# Editing a nanobody against an Mss4-like protein from Plectosphaerella

The target, an Mss4-like protein from Plectosphaerella: MAALIARCYCGDTTVTLPNTPKTASRCNCSFCARAGAVWAYFPAGTLRIEAKSGRNAASTDGTRSHYFCGRCGMHTHGDIPNYGNSTEEQGGRVEKVNLNMVDHLDWTTVTVEDVDGKNLW

The starting nanobody: QVQLQESGGGLVQPGGSLTLSCAASGYTYSLLAMGWFRQAPGKENEGVAAIEIVKGTPTYADSVKGRFTISRDNAKDTVYLRMNSLKPEDTAIYYCASLYIDLEESRLVNYWGQGTQVTVSS

Predicted starting complex, target first:
Amino acid sequence: MAALIARCYCGDTTVTLPNTPKTASRCNCSFCARAGAVWAYFPAGTLRIEAKSGRNAASTDGTRSHYFCGRCGMHTHGDIPNYGNSTEEQGGRVEKVNLNMVDHLDWTTVTVEDVDGKNLW
Amino acid sequence: QVQLQESGGGLVQPGGSLTLSCAASGYTYSLLAMGWFRQAPGKENEGVAAIEIVKGTPTYADSVKGRFTISRDNAKDTVYLRMNSLKPEDTAIYYCASLYIDLEESRLVNYWGQGTQVTVSS
């Protein structure tokens, strides 16, 4: 399994994935629709992130962070606390990457599941 | 393995009240939200109410605002839908639903319970 590189438009932010995920999620909620994102989720420490224009977060409410490139504005990755089914953090965080940032991704190898987020989520 | 167990449905007169409950288990994934959807005969699924697990922020469909209240019990990982001032048009199968992250599949999952019938008739 070859490593993948997701990069923002200008190239200053890169996220290296260890392999192509078999599935990913596209949410139609307000944020994800505007970000144009197809998310793949990984345990913390799995993704290698380089951000030459700094790590810029769209949300800092303490639950989720959506990171974007400070130079070109592309939403590249994020992280989410791992809570299980409680309000207490269960351990390390979950990392996510926007697969739309991967050049020439063979989408026939990735099953994209649509998640209806606009209808109350 | 994630499971949702619904209870509290039944037959009630117009103007009456019911409380639905949904217990979530299978704690190996990051649970983001829980909620209730409903389906009346011949109609599409309609979101009713949802609550974000961490923030506790509720969201309601316009048709139930002021009548229904969603809440959660963190100690039991249980979400409740208190339905007041019930009308015949509230008759439907009510499904508990959850949104969580599956790290083995690298994706979000919408998981639905089996549903509980709510019938409002005189």

The site combined target strands, bearing T23 to S25, Y41 and V94, with loops around Y83 and the C-terminal W121. The binder's CDR3 lay along the strands, CDR1 met the target loop at G84 and N85, and CDR2 reached target D61, T63 and Y83. Binder A33, F37, A50, A97 and L99 gathered around the target's W121. Numbering is sequential along each chain and follows no antibody scheme.

All structures and outcomes here were computed, not measured, so read every effect on binding as a prediction.

## 1. I101W + R107Y

I101W + R107Y was likely a setback relative to the starting design, the first incumbent. Binder I101 had nestled among target Y41, I80 and V94, while binder R107 lay across target T23, A24 and E113. The candidate could not be placed reliably, leaving no new contacts to inspect. Tryptophan may have been too bulky for that hydrophobic patch, but either edit could have been responsible.

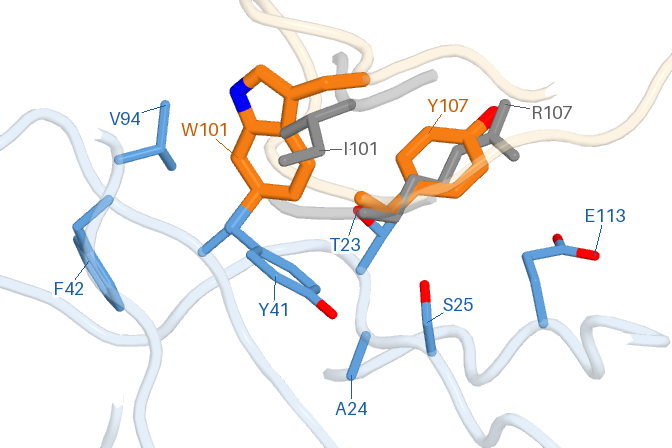
I101W + R107Y near target T23, Y41, V94 and E113, with old side chains in gray, new ones in orange and target residues in blue. Dashes in these pictures mark polar contacts in a single prediction; the text goes by what most predictions agree on, which may be fewer bonds.

## 2. L32I

Carrying L32I, the binder formed a predicted interaction that roughly matched the incumbent's. This CDR1 leucine had grazed target R64 and I80, and isoleucine grazed only R64. Elsewhere, binder E52 gained a salt bridge to target R64 and binder N110 met target W121, while binder S30 lost its hydrogen bond to target P81 and binder L108 its packing against target S25. The changes apparently cancelled, and the incumbent stayed.

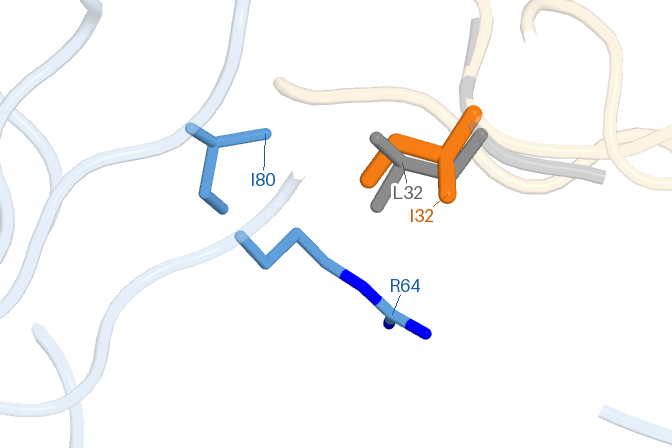
L32I beside target R64 and I80.

## 3. L32E + R107S

With L32E + R107S, the binder was predicted to hold the target less avidly, and the pair was dropped. No dependable pose emerged. Serine is probably too short to cover target T23, A24 and E113 as the CDR3 arginine had, and glutamate put a charge where a leucine had skimmed the target. Either could have hurt.

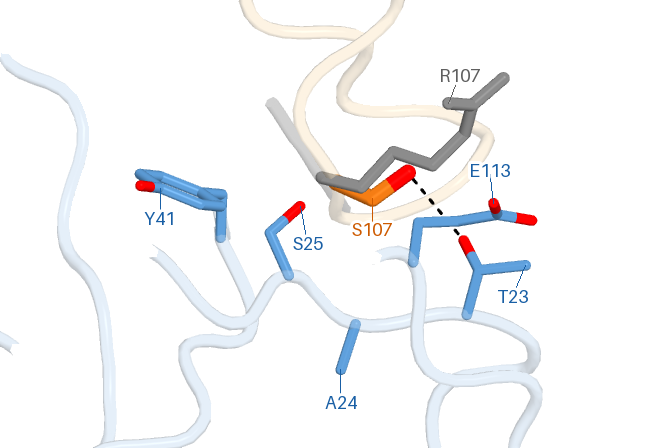
R107S with target T23, A24, S25 and E113.

## 4. G35I

G35I was likely a step backward and was not kept. The binder's glycine, at the end of CDR1, had been just within reach of target W121, and with isoleucine the complex had no well-defined arrangement. A branched side chain may have crowded that tryptophan or disturbed the nanobody's own core.

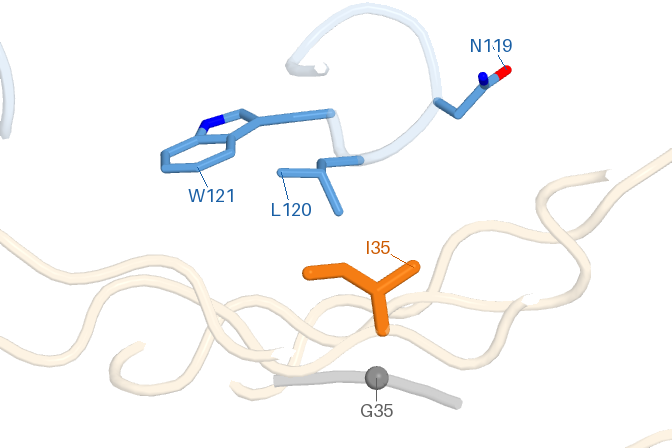
G35I near target N119, L120 and W121.

## 5. K55R

The K55R candidate formed a modelled interaction about as strong as the incumbent's and did not replace it. In CDR2, lysine had rested against target D61 and T63, whereas arginine met only D61. Both offer a positive charge near that aspartate, which may be why the swap mattered little.

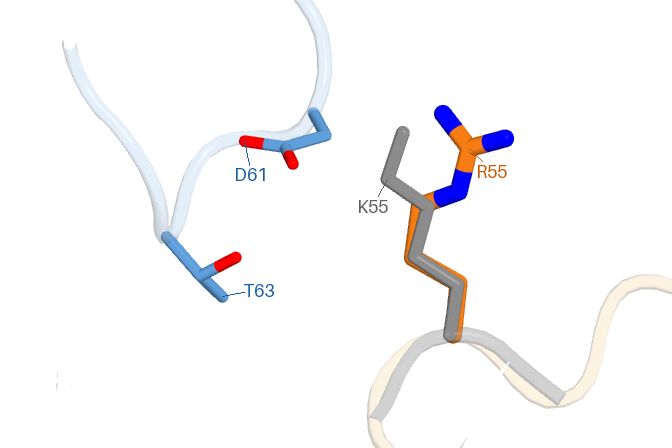
K55R beside target D61 and T63.

## 6. I53R + L99D

With I53R + L99D, the binder was expected to bind less avidly, so the incumbent stood. Binder I53 in CDR2 had only brushed target S86 and T87, but binder L99 in CDR3 had leaned on target W121. The candidate's placement was too uncertain to interpret. I suspect the cost of burying a carboxylate against an indole, although the arginine may have contributed.

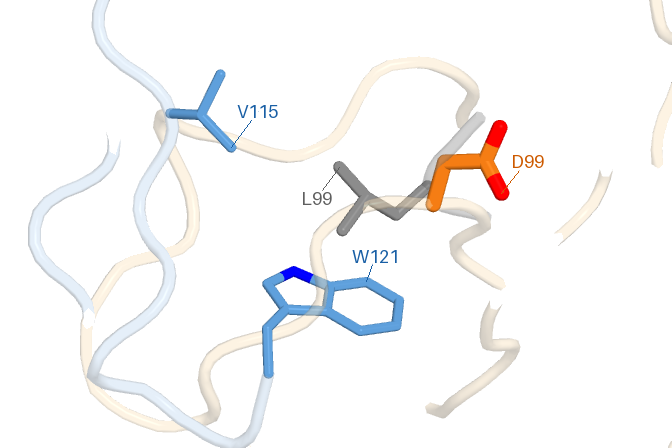
L99D, laid onto the earlier design's pose, with target V115 and W121.

## 7. A50L + S98R

A50L + S98R was likely a wash, and neither edit was retained. In CDR2, alanine had touched target L120 and W121, while leucine touched only W121. Binder position 98, in CDR3, traded a marginal contact with target W121 for one with N85. Binder Y27, F37 and I53 picked up target G84, L120 and Y83, respectively, and binder T59 lost target L120. The packing seemed redistributed without net benefit.

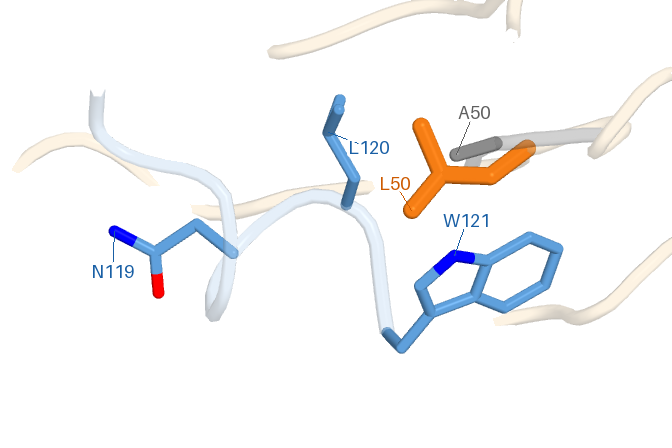
A50L beside target N119, L120 and W121.

## 8. S98K + S106N

Carrying S98K + S106N in CDR3, the binder made a computed interaction on a par with that of the incumbent, which remained. Lysine, like the serine before it, scarcely reached target W121. Binder N106 preserved the hydrogen bonding to the backbone of target Y41, but its packing moved from Y41 to target P21. Binder T28 and D77 gained hydrogen bonds to target N85, perhaps offset by binder T59 and L108 losing packing against target L120 and S25.

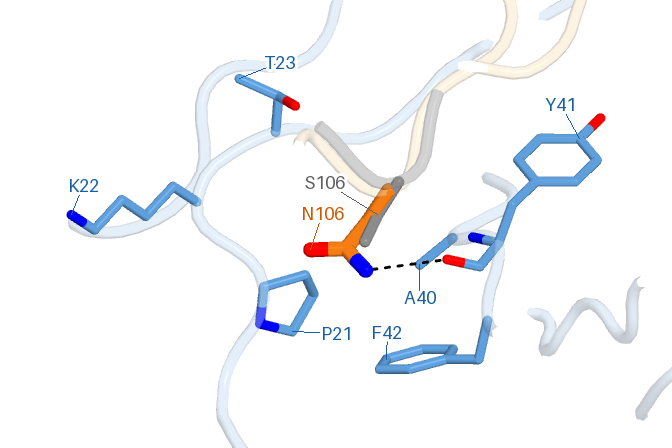
S106N among target P21, T23, Y41 and F42.

## 9. I53T + V54L

With I53T + V54L, the binder was predicted to bind more avidly, and this candidate became the incumbent. Both edits lay in CDR2. Isoleucine had hovered near target S86 and T87, whereas threonine settled against target Y83, and leucine kept valine's contact with that ring. Binder S30 also gained a hydrogen bond to target N82, and binder F37 reached target L120. A smaller residue beside a longer one may have fitted the tyrosine better, though the credit belongs to the pair.

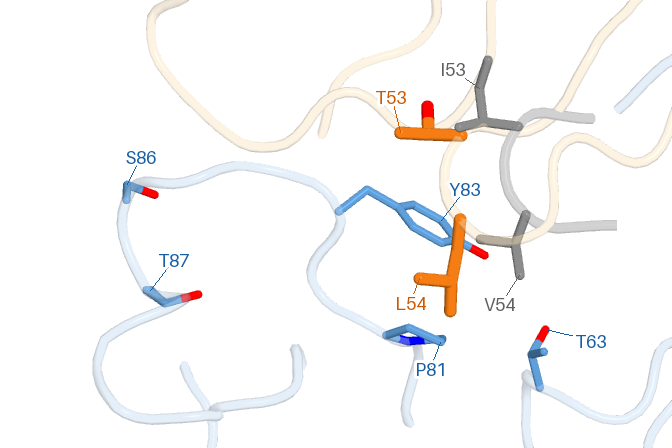
I53T + V54L with target T63, P81, Y83, S86 and T87.

## 10. N110S

N110S was likely a setback and was discarded. In the new incumbent, this CDR3 asparagine lay against target W121, while serine made no lasting contact with the target. Since the edit came alone, the simplest reading is that the shorter side chain gave up useful packing.

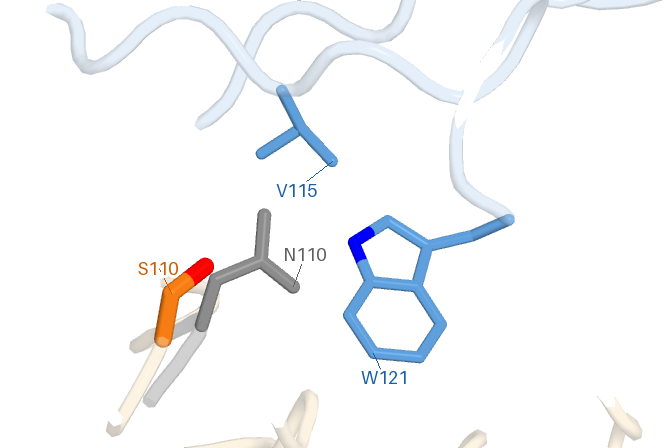
N110S near target V115 and W121.

## 11. E105Q + S106N

Carrying E105Q + S106N, the binder formed a stronger predicted interaction than the incumbent and took its place. In CDR3, Q105 kept its backbone hydrogen bond to target T23 but lacked glutamate's side-chain bond. Binder N106 again met target P21 while holding the backbone of target Y41. Farther off, binder S30, L32 and A33 gained packing with target Y83, W121 and L120, respectively, as binder A33 and A97 left W121.

Removing a charge may have made the loop cheaper to bury. S106N had brought no gain alongside S98K, but both partner and background differed there, so neither edit was isolated.

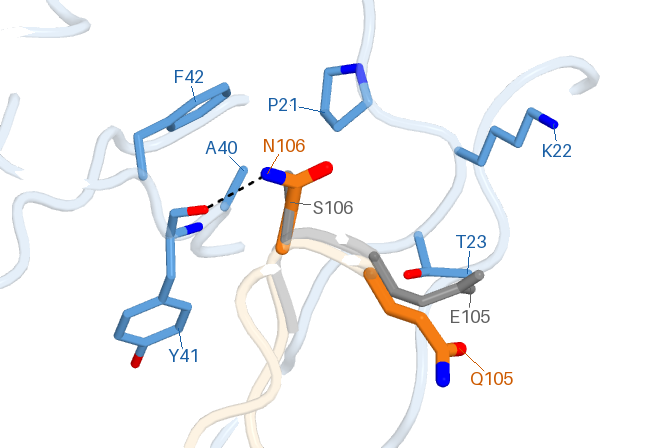
E105Q + S106N beside target P21, T23 and Y41.

## 12. L32I

With L32I on this background, the binder was expected to bind more avidly, and the edit was carried forward. Leucine and isoleucine both contacted target Y83 and W121, so the visible changes lay elsewhere. The backbones of binder Y29 and L31 gained hydrogen bonds to target N85 and G84, while binder S30 and T53 lost packing with target Y83, and binder K55 with target T63.

The β-branched side chain may have set the CDR1 backbone in better register with the target loop. The same edit had been neutral in candidate 2, perhaps because position 32 was then hardly part of the interface.

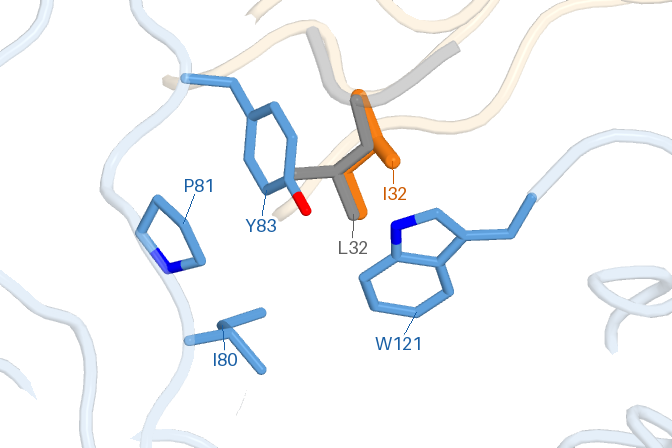
L32I among target I80, P81, Y83 and W121.

## 13. R107N + N110K

R107N + N110K was likely a major setback, and the incumbent held. Binder R107 had lain against target A24 and E113; asparagine gave up E113 and hydrogen-bonded along target T23 to S25. Binder N110 had contacted target V115 and D116, bonding to the latter's backbone, whereas lysine went to target W121. The binder shifted, and its Y29, S30 and L31 lost hydrogen bonds to target G84 and N85. The new CDR3 bonds apparently could not repay those losses.

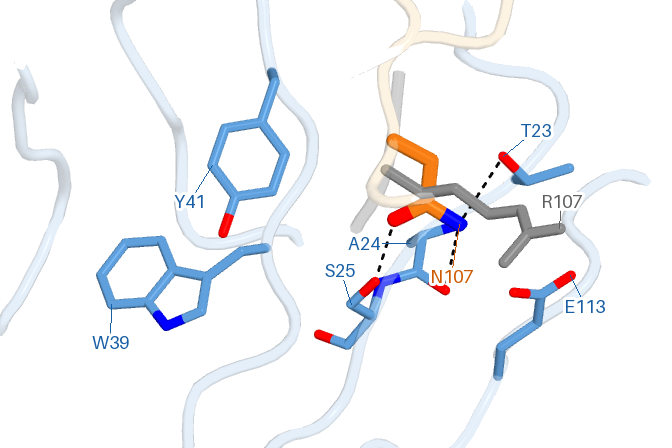
R107N with target T23, A24, S25 and E113.

## 14. L108R

Carrying L108R, the binder formed a far weaker modelled interaction than the incumbent, and the edit was rejected. This CDR3 leucine had sat among target S25, Y41, V115 and W121, with its backbone hydrogen-bonded to S25. Arginine yielded no trustworthy pose, plausibly because a long, charged side chain suits that largely hydrophobic hollow poorly.

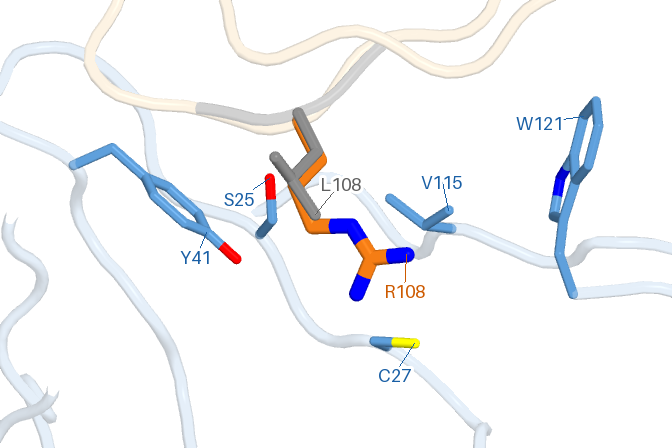
L108R among target S25, Y41, V115 and W121.

## 15. S30H + N106I

With S30H + N106I, the binder was predicted to bind much less avidly, and neither edit survived. Binder S30 had hydrogen-bonded to target N82 and the backbone of Y83 and G84; histidine bonded to the N82 backbone and merely rested against the others. Binder I106 lay against target Y41, F42 and P43, without asparagine's P21 contact or bonds to the Y41 backbone.

The pose moved, and binder Y29 and L31 lost their backbone bonds, although binder R107 gained a salt bridge to target E113. Both edits removed polar anchoring, so either may have caused the drop.

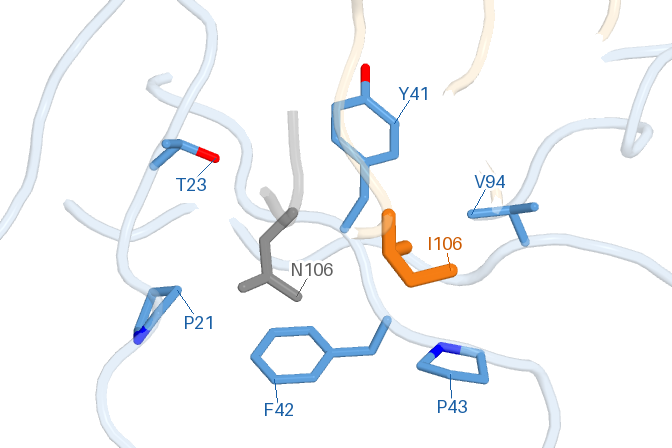
N106I beside target P21, Y41, F42 and P43.

## 16. T28E + N110P

T28E + N110P was likely a severe setback and was set aside. In CDR1, T28 had made a backbone hydrogen bond to target N85, which glutamate hardly reached. In CDR3, proline lost asparagine's hold on target V115 and D116 and found no stable substitute. The binder moved, its Y29 and L31 losing their backbone bonds and its I32 leaving target W121. Proline cannot donate a hydrogen bond and may have distorted the loop, but its effect was not separated from the glutamate's.

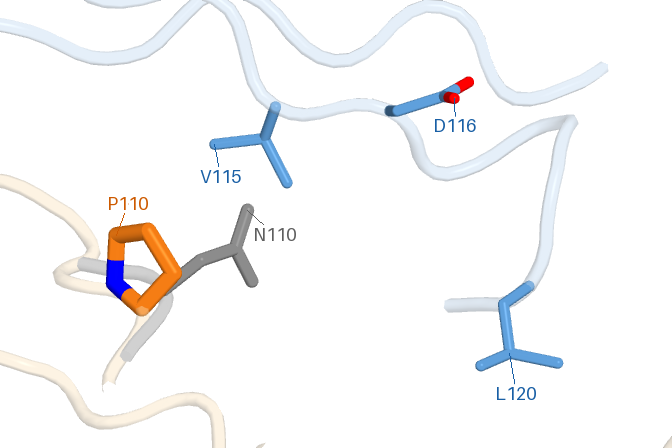
N110P near target V115, D116 and L120.

## 17. I32D + T53R

Carrying I32D + T53R, the binder made a weaker computed interaction than the incumbent, which was retained. Binder I32 had bridged target Y83 and W121, while aspartate kept only Y83. Binder T53 had lightly touched target Y83 and Q90, and arginine found no consistent partner. The pose changed, costing binder Y29 its hydrogen bond to target N85, and binder S30 its bonds to target N82 and Y83. A charge between aromatic rings seems unfavorable, though the arginine may share the blame.

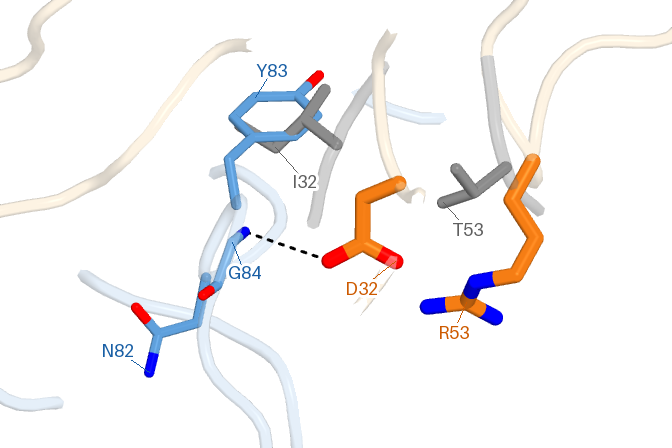
I32D + T53R, with the old binder laid onto the new pose, near target N82, Y83 and G84.

## The best design and what the target wants

The best design was candidate 12, carrying L32I + I53T + V54L + E105Q + S106N. It was predicted to bind far better than the start, and its interface was modelled with confidence.

Its sequence: QVQLQESGGGLVQPGGSLTLSCAASGYTYSLIAMGWFRQAPGKENEGVAAIETLKGTPTYADSVKGRFTISRDNAKDTVYLRMNSLKPEDTAIYYCASLYIDLEQNRLVNYWGQGTQVTVSS

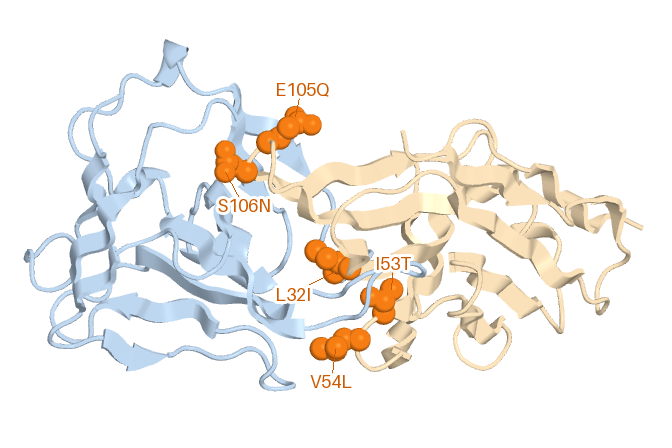
The whole final complex, with the target in pale blue, the binder in pale orange and the side chains that differ from the start as orange spheres.

The predictions favored a binder anchored by hydrogen bonds in both CDR1 and CDR3. Binder residues 28 to 31 held the target's N82 to N85 loop, largely through backbone atoms, with a small polar serine at 30. In CDR3, serine or asparagine at 106 bonded to the backbone of target Y41, and the best design paired N106 with a neutral Q105. Asparagine at binder 110 held target V115 and D116, and arginine at 107 covered target A24 and E113. Every candidate replacing either fared worse, though 107 was never edited alone.

Between those anchors, the predictions favored aliphatic side chains against the target's aromatic and hydrophobic residues. Binder L108 met target Y41, V115 and W121, binder I32 bridged target Y83 and W121, and binder L54, introduced with T53, lay against target Y83. Binder L99, I101 and L103 completed the surface. Arginine at binder 55 was tolerated, as were paired edits placing a basic residue at 98.

The predictions argued against charge at binder 108, bulk at 35 and a shorter side chain at 110. On the weaker evidence of paired edits, they also disfavored acids at 32 or 99, arginine at 53 and tryptophan at 101. New local contacts were a poor trade whenever the binder shifted and CDR1 lost its backbone hydrogen bonds to the target loop.